User: The target is an HTH hxlR-type domain-containing protein from Sphingomonadales: MKTYQPSRSPCPIGRAARVLGDRWVLLILREAFFGAERFEDFIEPLGINRAALTSRLAILQEAGLMVREPPEGKRARYMLTERAKALTPMYREMADWGAQHLFGEDEAPTDWATKVS

The starting design is an antibody Fv: VH: EVQLLESGGGLVQPGGSLRLSCAASGFPIKNSELSWVRQAPGKGLEWVSSIIVPINVTYYADSVKGRFTISRDNSKNTLYLQMNSLRAEDTAVYYCARLLSFLMETLFKEDVWGQGTTVTVSS VL: QAVLTQPASLSASPGASASLTCTLRSGINVGNKFIYWYQQKPGSPPQYLLRYSTESDKQQGSGVPSRFSGSKDASANAGILLISGLQSEDEADYYCMIWLSNDVVFGGGTKLTVL

Modelled complex:
Amino acid sequence: MKTYQPSRSPCPIGRAARVLGDRWVLLILREAFFGAERFEDFIEPLGINRAALTSRLAILQEAGLMVREPPEGKRARYMLTERAKALTPMYREMADWGAQHLFGEDEAPTDWATKVS
Amino acid sequence: EVQLLESGGGLVQPGGSLRLSCAASGFPIKNSELSWVRQAPGKGLEWVSSIIVPINVTYYADSVKGRFTISRDNSKNTLYLQMNSLRAEDTAVYYCARLLSFLMETLFKEDVWGQGTTVTVSS
Amino acid sequence: QAVLTQPASLSASPGASASLTCTLRSGINVGNKFIYWYQQKPGSPPQYLLRYSTESDKQQGSGVPSRFSGSKDASANAGILLISGLQSEDEADYYCMIWLSNDVVFGGGTKLTVL
Repeated sequence: MKTYQPSRSPCPIGRAARVLGDRWVLLILREAFFGAERFEDFIEPLGINRAALTSRLAILQEAGLMVREPPEGKRARYMLTERAKALTPMYREMADWGAQHLFGEDEAPTDWATKVS
Repeated sequence: EVQLLESGGGLVQPGGSLRLSCAASGFPIKNSELSWVRQAPGKGLEWVSSIIVPINVTYYADSVKGRFTISRDNSKNTLYLQMNSLRAEDTAVYYCARLLSFLMETLFKEDVWGQGTTVTVSS
Repeated sequence: QAVLTQPASLSASPGASASLTCTLRSGINVGNKFIYWYQQKPGSPPQYLLRYSTESDKQQGSGVPSRFSGSKDASANAGILLISGLQSEDEADYYCMIWLSNDVVFGGGTKLTVL
């Protein structure tokens, strides 16, 4: 992904999909809900490469979902905005739906949690 | 071992205020979602409030919105419930809990409840 | 209308089975929810028993005997807690719970008496 360009669709789902329709964006936001803030906090839990993370953090900032602090320089933290925090109800529904429909008989919904630690 | 311990309950007049504390041990609250659940004498369980601690996102039951404030102090590993404009119907045992959910799972796949602290609101 | 409705009381004999229902309000489909169940004895906090969505998608709480099980009755829009082989220590209050978006909702509870 290169540059975020907001959707002009009259469909609210279509506008949301322009921002959230990338699995890495969804997963980066989830890690931030668990307290990830520094660039390195996202690498191991997600298995994302650095170039992919860099591009998605830029999209999240352009979409107003994250802010880089300090704006320039080293040791930046990527902080969720209030707009991004407003997504927590959607994530709760998505987690429940995934747990209910996307796990087989020999799987448990909690298996992904071991990557965060 | 994982524990939650409430304190700060007591007798208070209607319109008064009280602050409850919930000290966590055995796990850091900074990566948790924590809740307050209350139970009036002889009645059922009623959810009061929750906080997603890492991002400081809070939710409230309609019955307490505008009167109660959930907060935390990560350095003390402690959750708080500030209760203002108390009413007789707020009389209950108040539990602090870490409830199971798929949004925020802990390393242990069990919920955790404190023993509760009693709040009595009466003239 | 309450979001979750449970009968106030239920009696059953030792060794029998008890079927505790938790009916969801019209507009909330039981098929779309995990139903969480709690036991509470006098003077104690609630204790998690199990959660149930389907037979392939359920979880028993740690140390909870297998005689406790969950199911659903889709035609009644209800979750069900089945307790088989009732023992005297099963006498308690039982609550169902669901996540409704960002809210936690408990049923009113059922007092189970073992006579």

How does it sit?

Model: Structures and binding effects here are all computed, not measured. Numbering is sequential along each chain.

Heavy-chain CDR-H2 lies against target Phe33, Phe34, Lys85 and Thr88, while CDR-H3 covers the target helix from Tyr91 to Ala99. Heavy-chain Glu33 forms a salt bridge with target Arg92. The light-chain loops meet the same helix at Arg92, Glu93, Ala99 and Gln100.

User: What does heavy-chain Thr106Arg, in CDR-H3, do?

Model: Predicted binding is improved, and this becomes the working design. Threonine has no stable contact, whereas arginine forms a salt bridge with target Glu31 and rests against Phe34, Trp112 and Ala113. Its reach and charge probably outweigh the cost of approaching the positive target Arg30. Light-chain Asn32 and Lys33 also take over backbone hydrogen bonding to target Gln100 from light-chain Gly31.

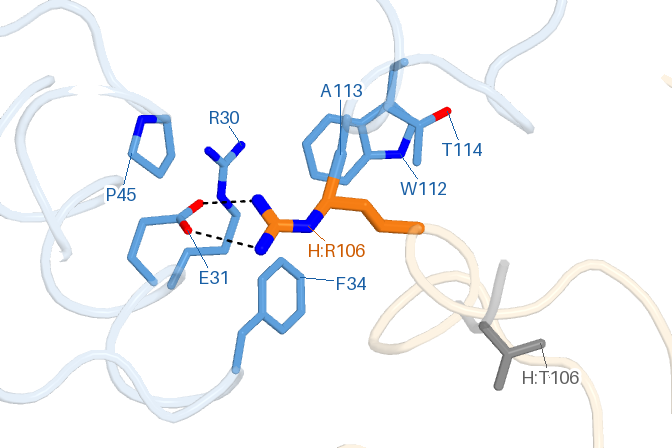
Heavy-chain Thr106Arg near target Arg30, Glu31, Phe34 and Trp112, with the old binder overlaid on the new pose (old side chain gray, new orange, target blue). In every panel, a dashed line is a polar contact in that particular model; a bond that most other predictions lack is treated as absent in the text.

User: And heavy-chain Arg106Tyr?

Model: The calculation disfavors it, so arginine stays. Tyrosine only grazes target Val116, giving up the salt bridge and the packing around it. Bulk alone apparently cannot replace a flexible, positive side chain.

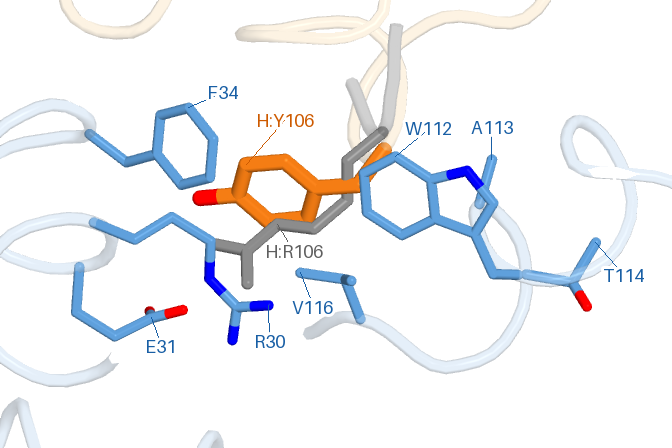
Heavy-chain Arg106Tyr with target Glu31, Phe34, Trp112 and Val116.

User: What about heavy-chain Phe102Pro in CDR-H3 with light-chain Trp99Tyr in CDR-L3?

Model: Predicted binding is greatly reduced, and neither is kept. In the working design, the phenylalanine lies against target Ala95, Ala99 and Pro109, and the tryptophan against target Arg92. The variant cannot be placed reliably. Proline might uncover that nonpolar patch and distort the loop, but this round does not separate the mutations.

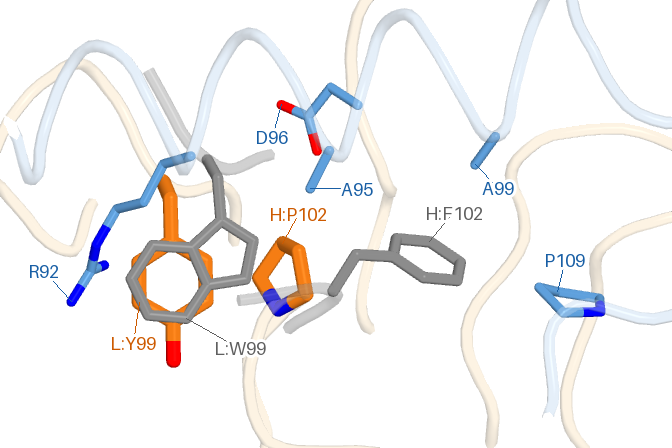
Heavy-chain Phe102Pro and light-chain Trp99Tyr with target Arg92, Ala95, Ala99 and Pro109.

User: How does light-chain Ser101Gly, in CDR-L3, fare?

Model: Predicted binding is essentially unchanged, so serine stays. Serine makes backbone hydrogen bonds to target Arg92 and Glu93, and glycine keeps the latter. Light-chain Lys33 gains a salt bridge with target Asp96, perhaps offsetting packing lost at target Ala99 and Gln100.

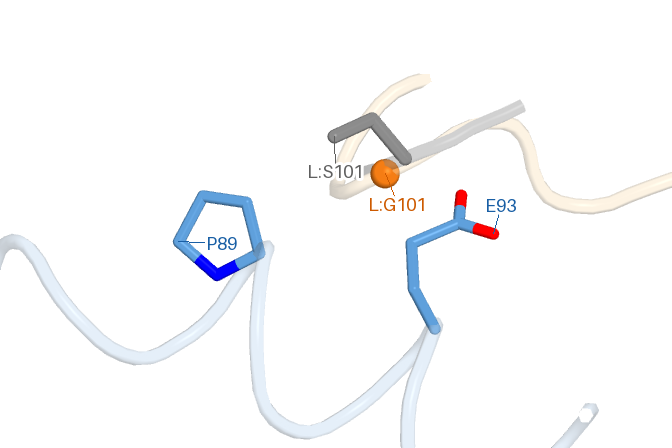
Light-chain Ser101Gly beside target Pro89 and Glu93.

User: And light-chain Trp99Tyr alone?

Model: It leaves predicted binding about the same and is not adopted. Either aromatic ring lies against target Arg92. That points to heavy-chain Phe102Pro as the likely problem in the earlier pair.

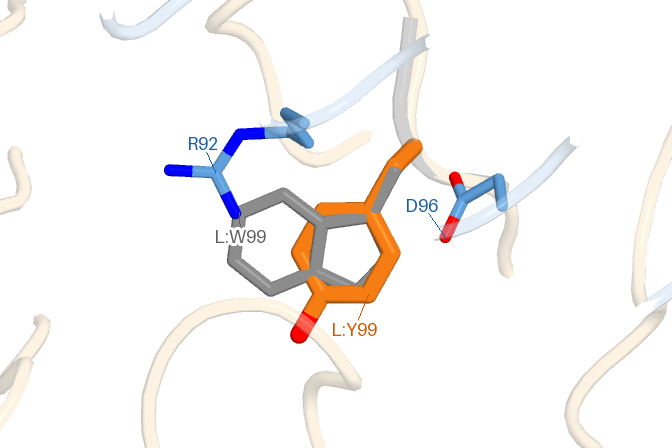
Light-chain Trp99Tyr with target Arg92 and Asp96.

User: What happens with light-chain Gly31Asp, in CDR-L1?

Model: The calculation shows no clear preference, and glycine remains. Both residues merely brush target Gln100, so the added charge seems to have little to act on.

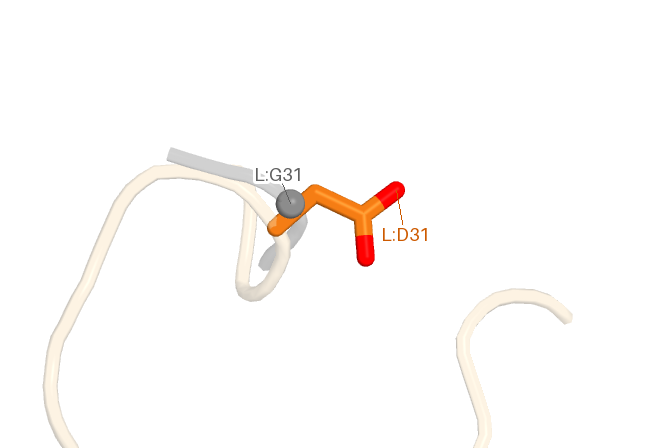
Light-chain Gly31Asp, with no target residue near enough to draw.

User: Suppose heavy-chain Arg106Phe is paired with light-chain Ser53Thr, in CDR-L2?

Model: The pair is strongly disfavored by the calculation and is dropped. No trustworthy pose emerges, so the new contacts are unknown. Phenylalanine cannot reproduce arginine's salt bridge to target Glu31, while the serine only skims target Gln100. Losing arginine is the likelier cause, though neither mutation is isolated.

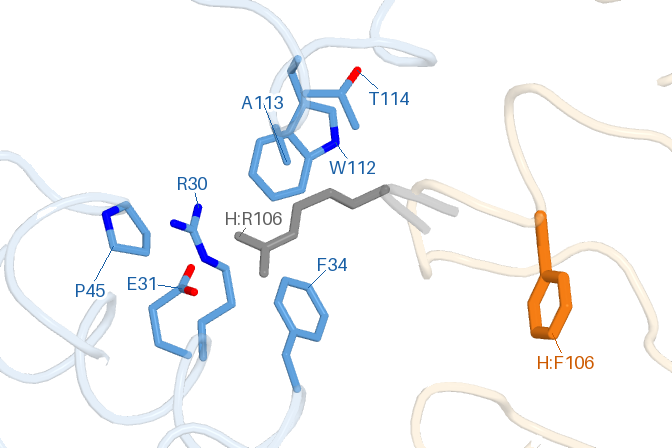
Heavy-chain Arg106Phe, overlaid on the earlier design's pose, with target Glu31, Phe34 and Trp112.

User: What of light-chain Asn32Tyr, in CDR-L1?

Model: Predicted binding is reduced, so asparagine is retained. The backbone hydrogen bond to target Gln100 survives, but light-chain Lys33 and Phe34 lose their contacts with that glutamine. The larger ring may unsettle its neighbors.

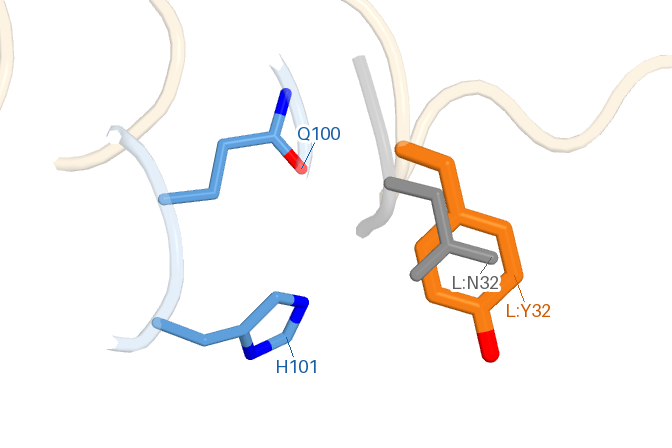
Light-chain Asn32Tyr near target Gln100 and His101.

User: And light-chain Ser53Asn?

Model: This mutation is disfavored by the calculation and left out. Asparagine turns serine's marginal contact with target Gln100 into a hydrogen bond. However, light-chain Asn32 and Lys33 lose their backbone bonds to that residue, and heavy-chain Arg106 loses its packing against target Trp112. The new bond seems to cost more than it supplies.

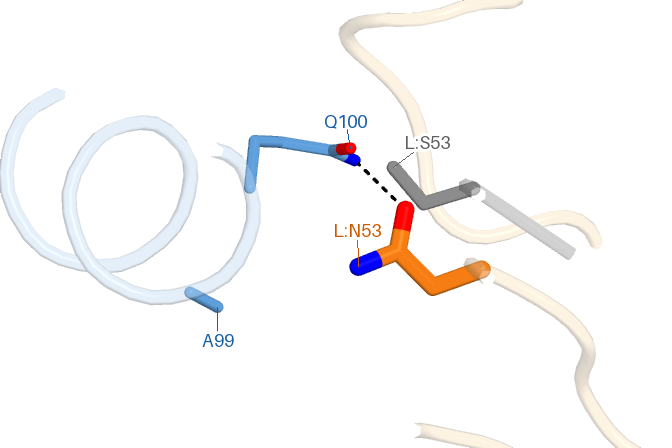
Light-chain Ser53Asn beside target Ala99 and Gln100.

User: How about heavy-chain Ile52Leu, in CDR-H2?

Model: It reduces predicted binding, and isoleucine stays. Isoleucine sits against target Thr88, whereas leucine scarcely reaches target Phe33. Contacts also shift elsewhere, including the loss of light-chain backbone bonds to target Gln100. Since these side chains are isomers, the branching position probably matters.

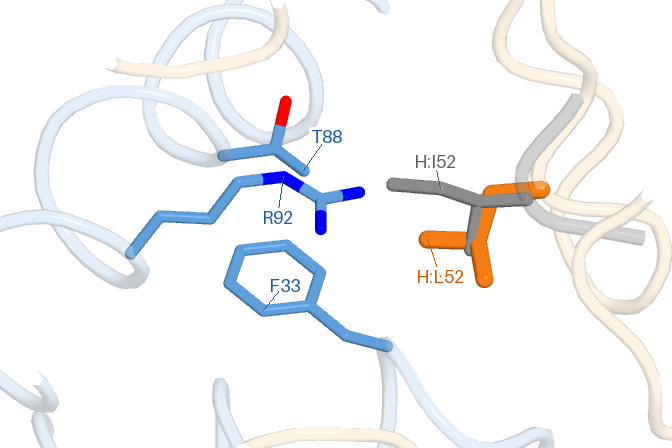
Heavy-chain Ile52Leu with target Phe33, Thr88 and Arg92.

User: What do light-chain Trp99Tyr and Asn102Thr do together in CDR-L3?

Model: Predicted binding is reduced, so both are set aside. Tyrosine still lies against target Arg92. Threonine keeps asparagine's packing against target Pro89 but loses its hydrogen bond to Arg92. Because the tyrosine alone makes little difference, the shorter threonine is the likely cause, at least in this combination.

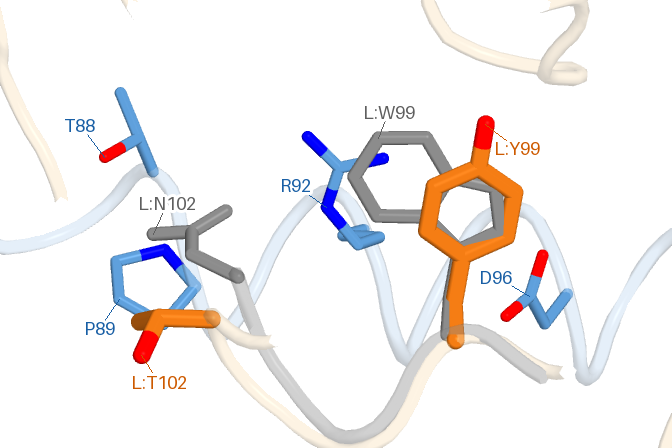
Light-chain Trp99Tyr and Asn102Thr with target Thr88, Pro89, Arg92 and Asp96.

User: And heavy-chain Phe102Met with light-chain Asp57Thr, in CDR-L2?

Model: The calculation favors the pair, and both enter the working design. Methionine covers target Ala95, Ala99 and Pro109, as phenylalanine does. Threonine keeps aspartate's contact with target Pro109 and adds Ala99. Heavy-chain Leu107 also settles against target Phe34. A flexible side chain and the removal of a charge could each suit the nonpolar patch, but neither can be credited alone.

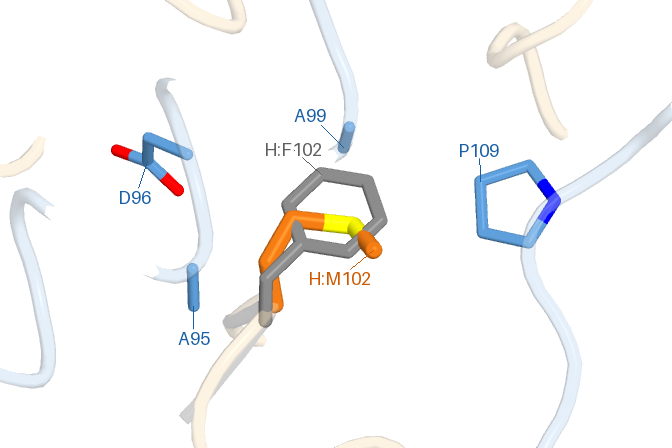
Heavy-chain Phe102Met with target Ala95, Asp96, Ala99 and Pro109.

User: What does light-chain Ser101Gly do on this background?

Model: In this round predicted binding is improved, and glycine is carried forward. Serine's backbone hydrogen bond to target Glu93 gives way to glancing contacts with Pro89, Arg92 and Glu93, which does not explain the gain. Elsewhere, heavy-chain Met102 gains packing against target Asp96, and heavy-chain Arg106 regains it against target Trp112. Given the earlier neutral result, any benefit from glycine's flexibility seems to depend on the surrounding sequence.

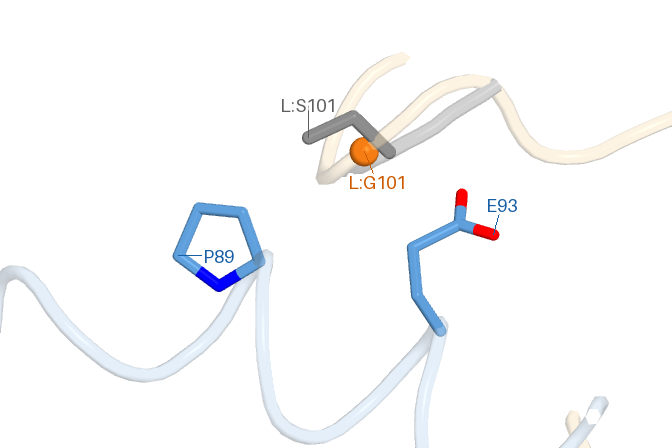
Light-chain Ser101Gly near target Pro89 and Glu93.

User: What about heavy-chain Glu33Arg, in CDR-H1?

Model: Predicted binding is sharply reduced, so glutamate stays. The variant has no dependable pose, but reversing the charge would replace the salt bridge to target Arg92 with likely repulsion.

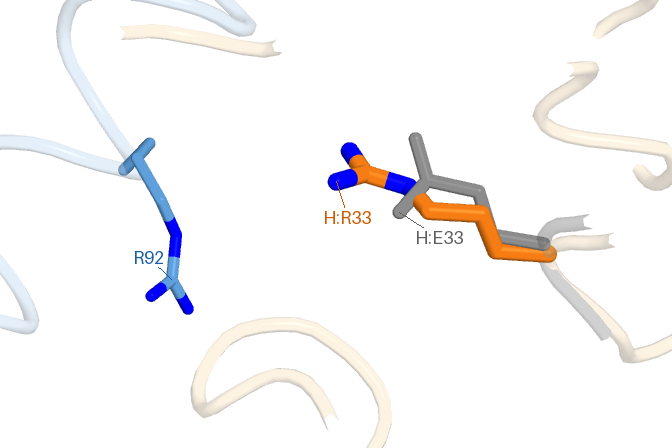
Heavy-chain Glu33Arg with target Arg92.

User: And light-chain Gly31Gln?

Model: Predicted binding is effectively unchanged, and the mutation is not kept. A faint contact with target Gln100 becomes a backbone hydrogen bond, without evident benefit. Together with the aspartate result, this suggests a tolerant position at the interface's edge.

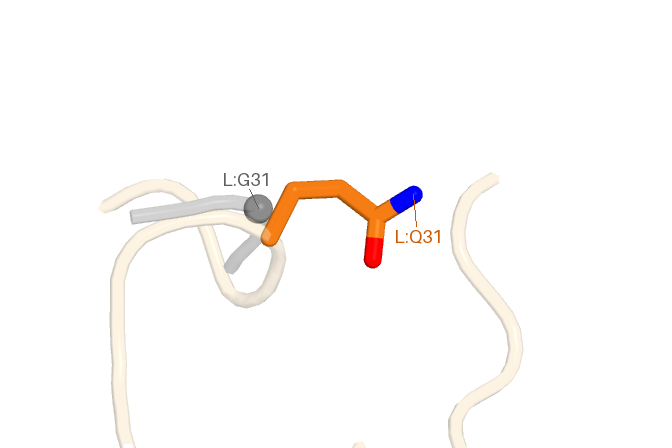
Light-chain Gly31Gln, with no target residue close enough to show.

User: Which design is best overall?

Model: The one carrying heavy-chain Phe102Met and Thr106Arg with light-chain Asp57Thr and Ser101Gly. Its predicted binding is greatly improved over the start, and its interface is modelled with confidence.

Its sequence is: VH: EVQLLESGGGLVQPGGSLRLSCAASGFPIKNSELSWVRQAPGKGLEWVSSIIVPINVTYYADSVKGRFTISRDNSKNTLYLQMNSLRAEDTAVYYCARLLSMLMERLFKEDVWGQGTTVTVSS VL: QAVLTQPASLSASPGASASLTCTLRSGINVGNKFIYWYQQKPGSPPQYLLRYSTESTKQQGSGVPSRFSGSKDASANAGILLISGLQSEDEADYYCMIWLGNDVVFGGGTKLTVL

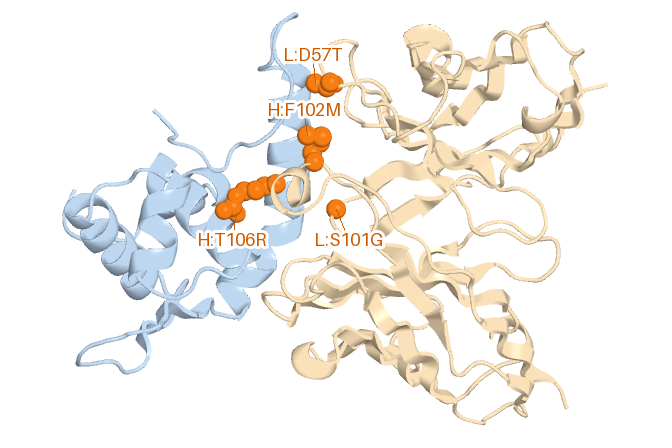
The whole final complex, with the target pale blue, the binder pale orange and side chains that differ from the start as orange spheres.

User: What does this target want from a binder?

Model: The predictions favor complementary charges: heavy-chain Glu33 facing target Arg92, and heavy-chain Arg106 reaching target Glu31 while lying against Phe34 and Trp112. Around target Thr88 and Arg92, they favor the beta-branched heavy-chain Ile52 and probably the hydrogen-bonding amide of light-chain Asn102, and accept either tryptophan or tyrosine at light-chain 99.

The nonpolar patch around target Ala99 and Pro109 is best served by heavy-chain Met102 together with light-chain Thr57. With that pair present, glycine is favored at light-chain 101. Near target Gln100, the preference is for compact polar residues, light-chain Asn32 and Ser53.

The predictions argue against a positive charge at heavy-chain 33, aromatic replacements for heavy-chain Arg106, probably proline at heavy-chain 102, and larger residues at light-chain 32 or 53 that disturb the existing bonds to target Gln100.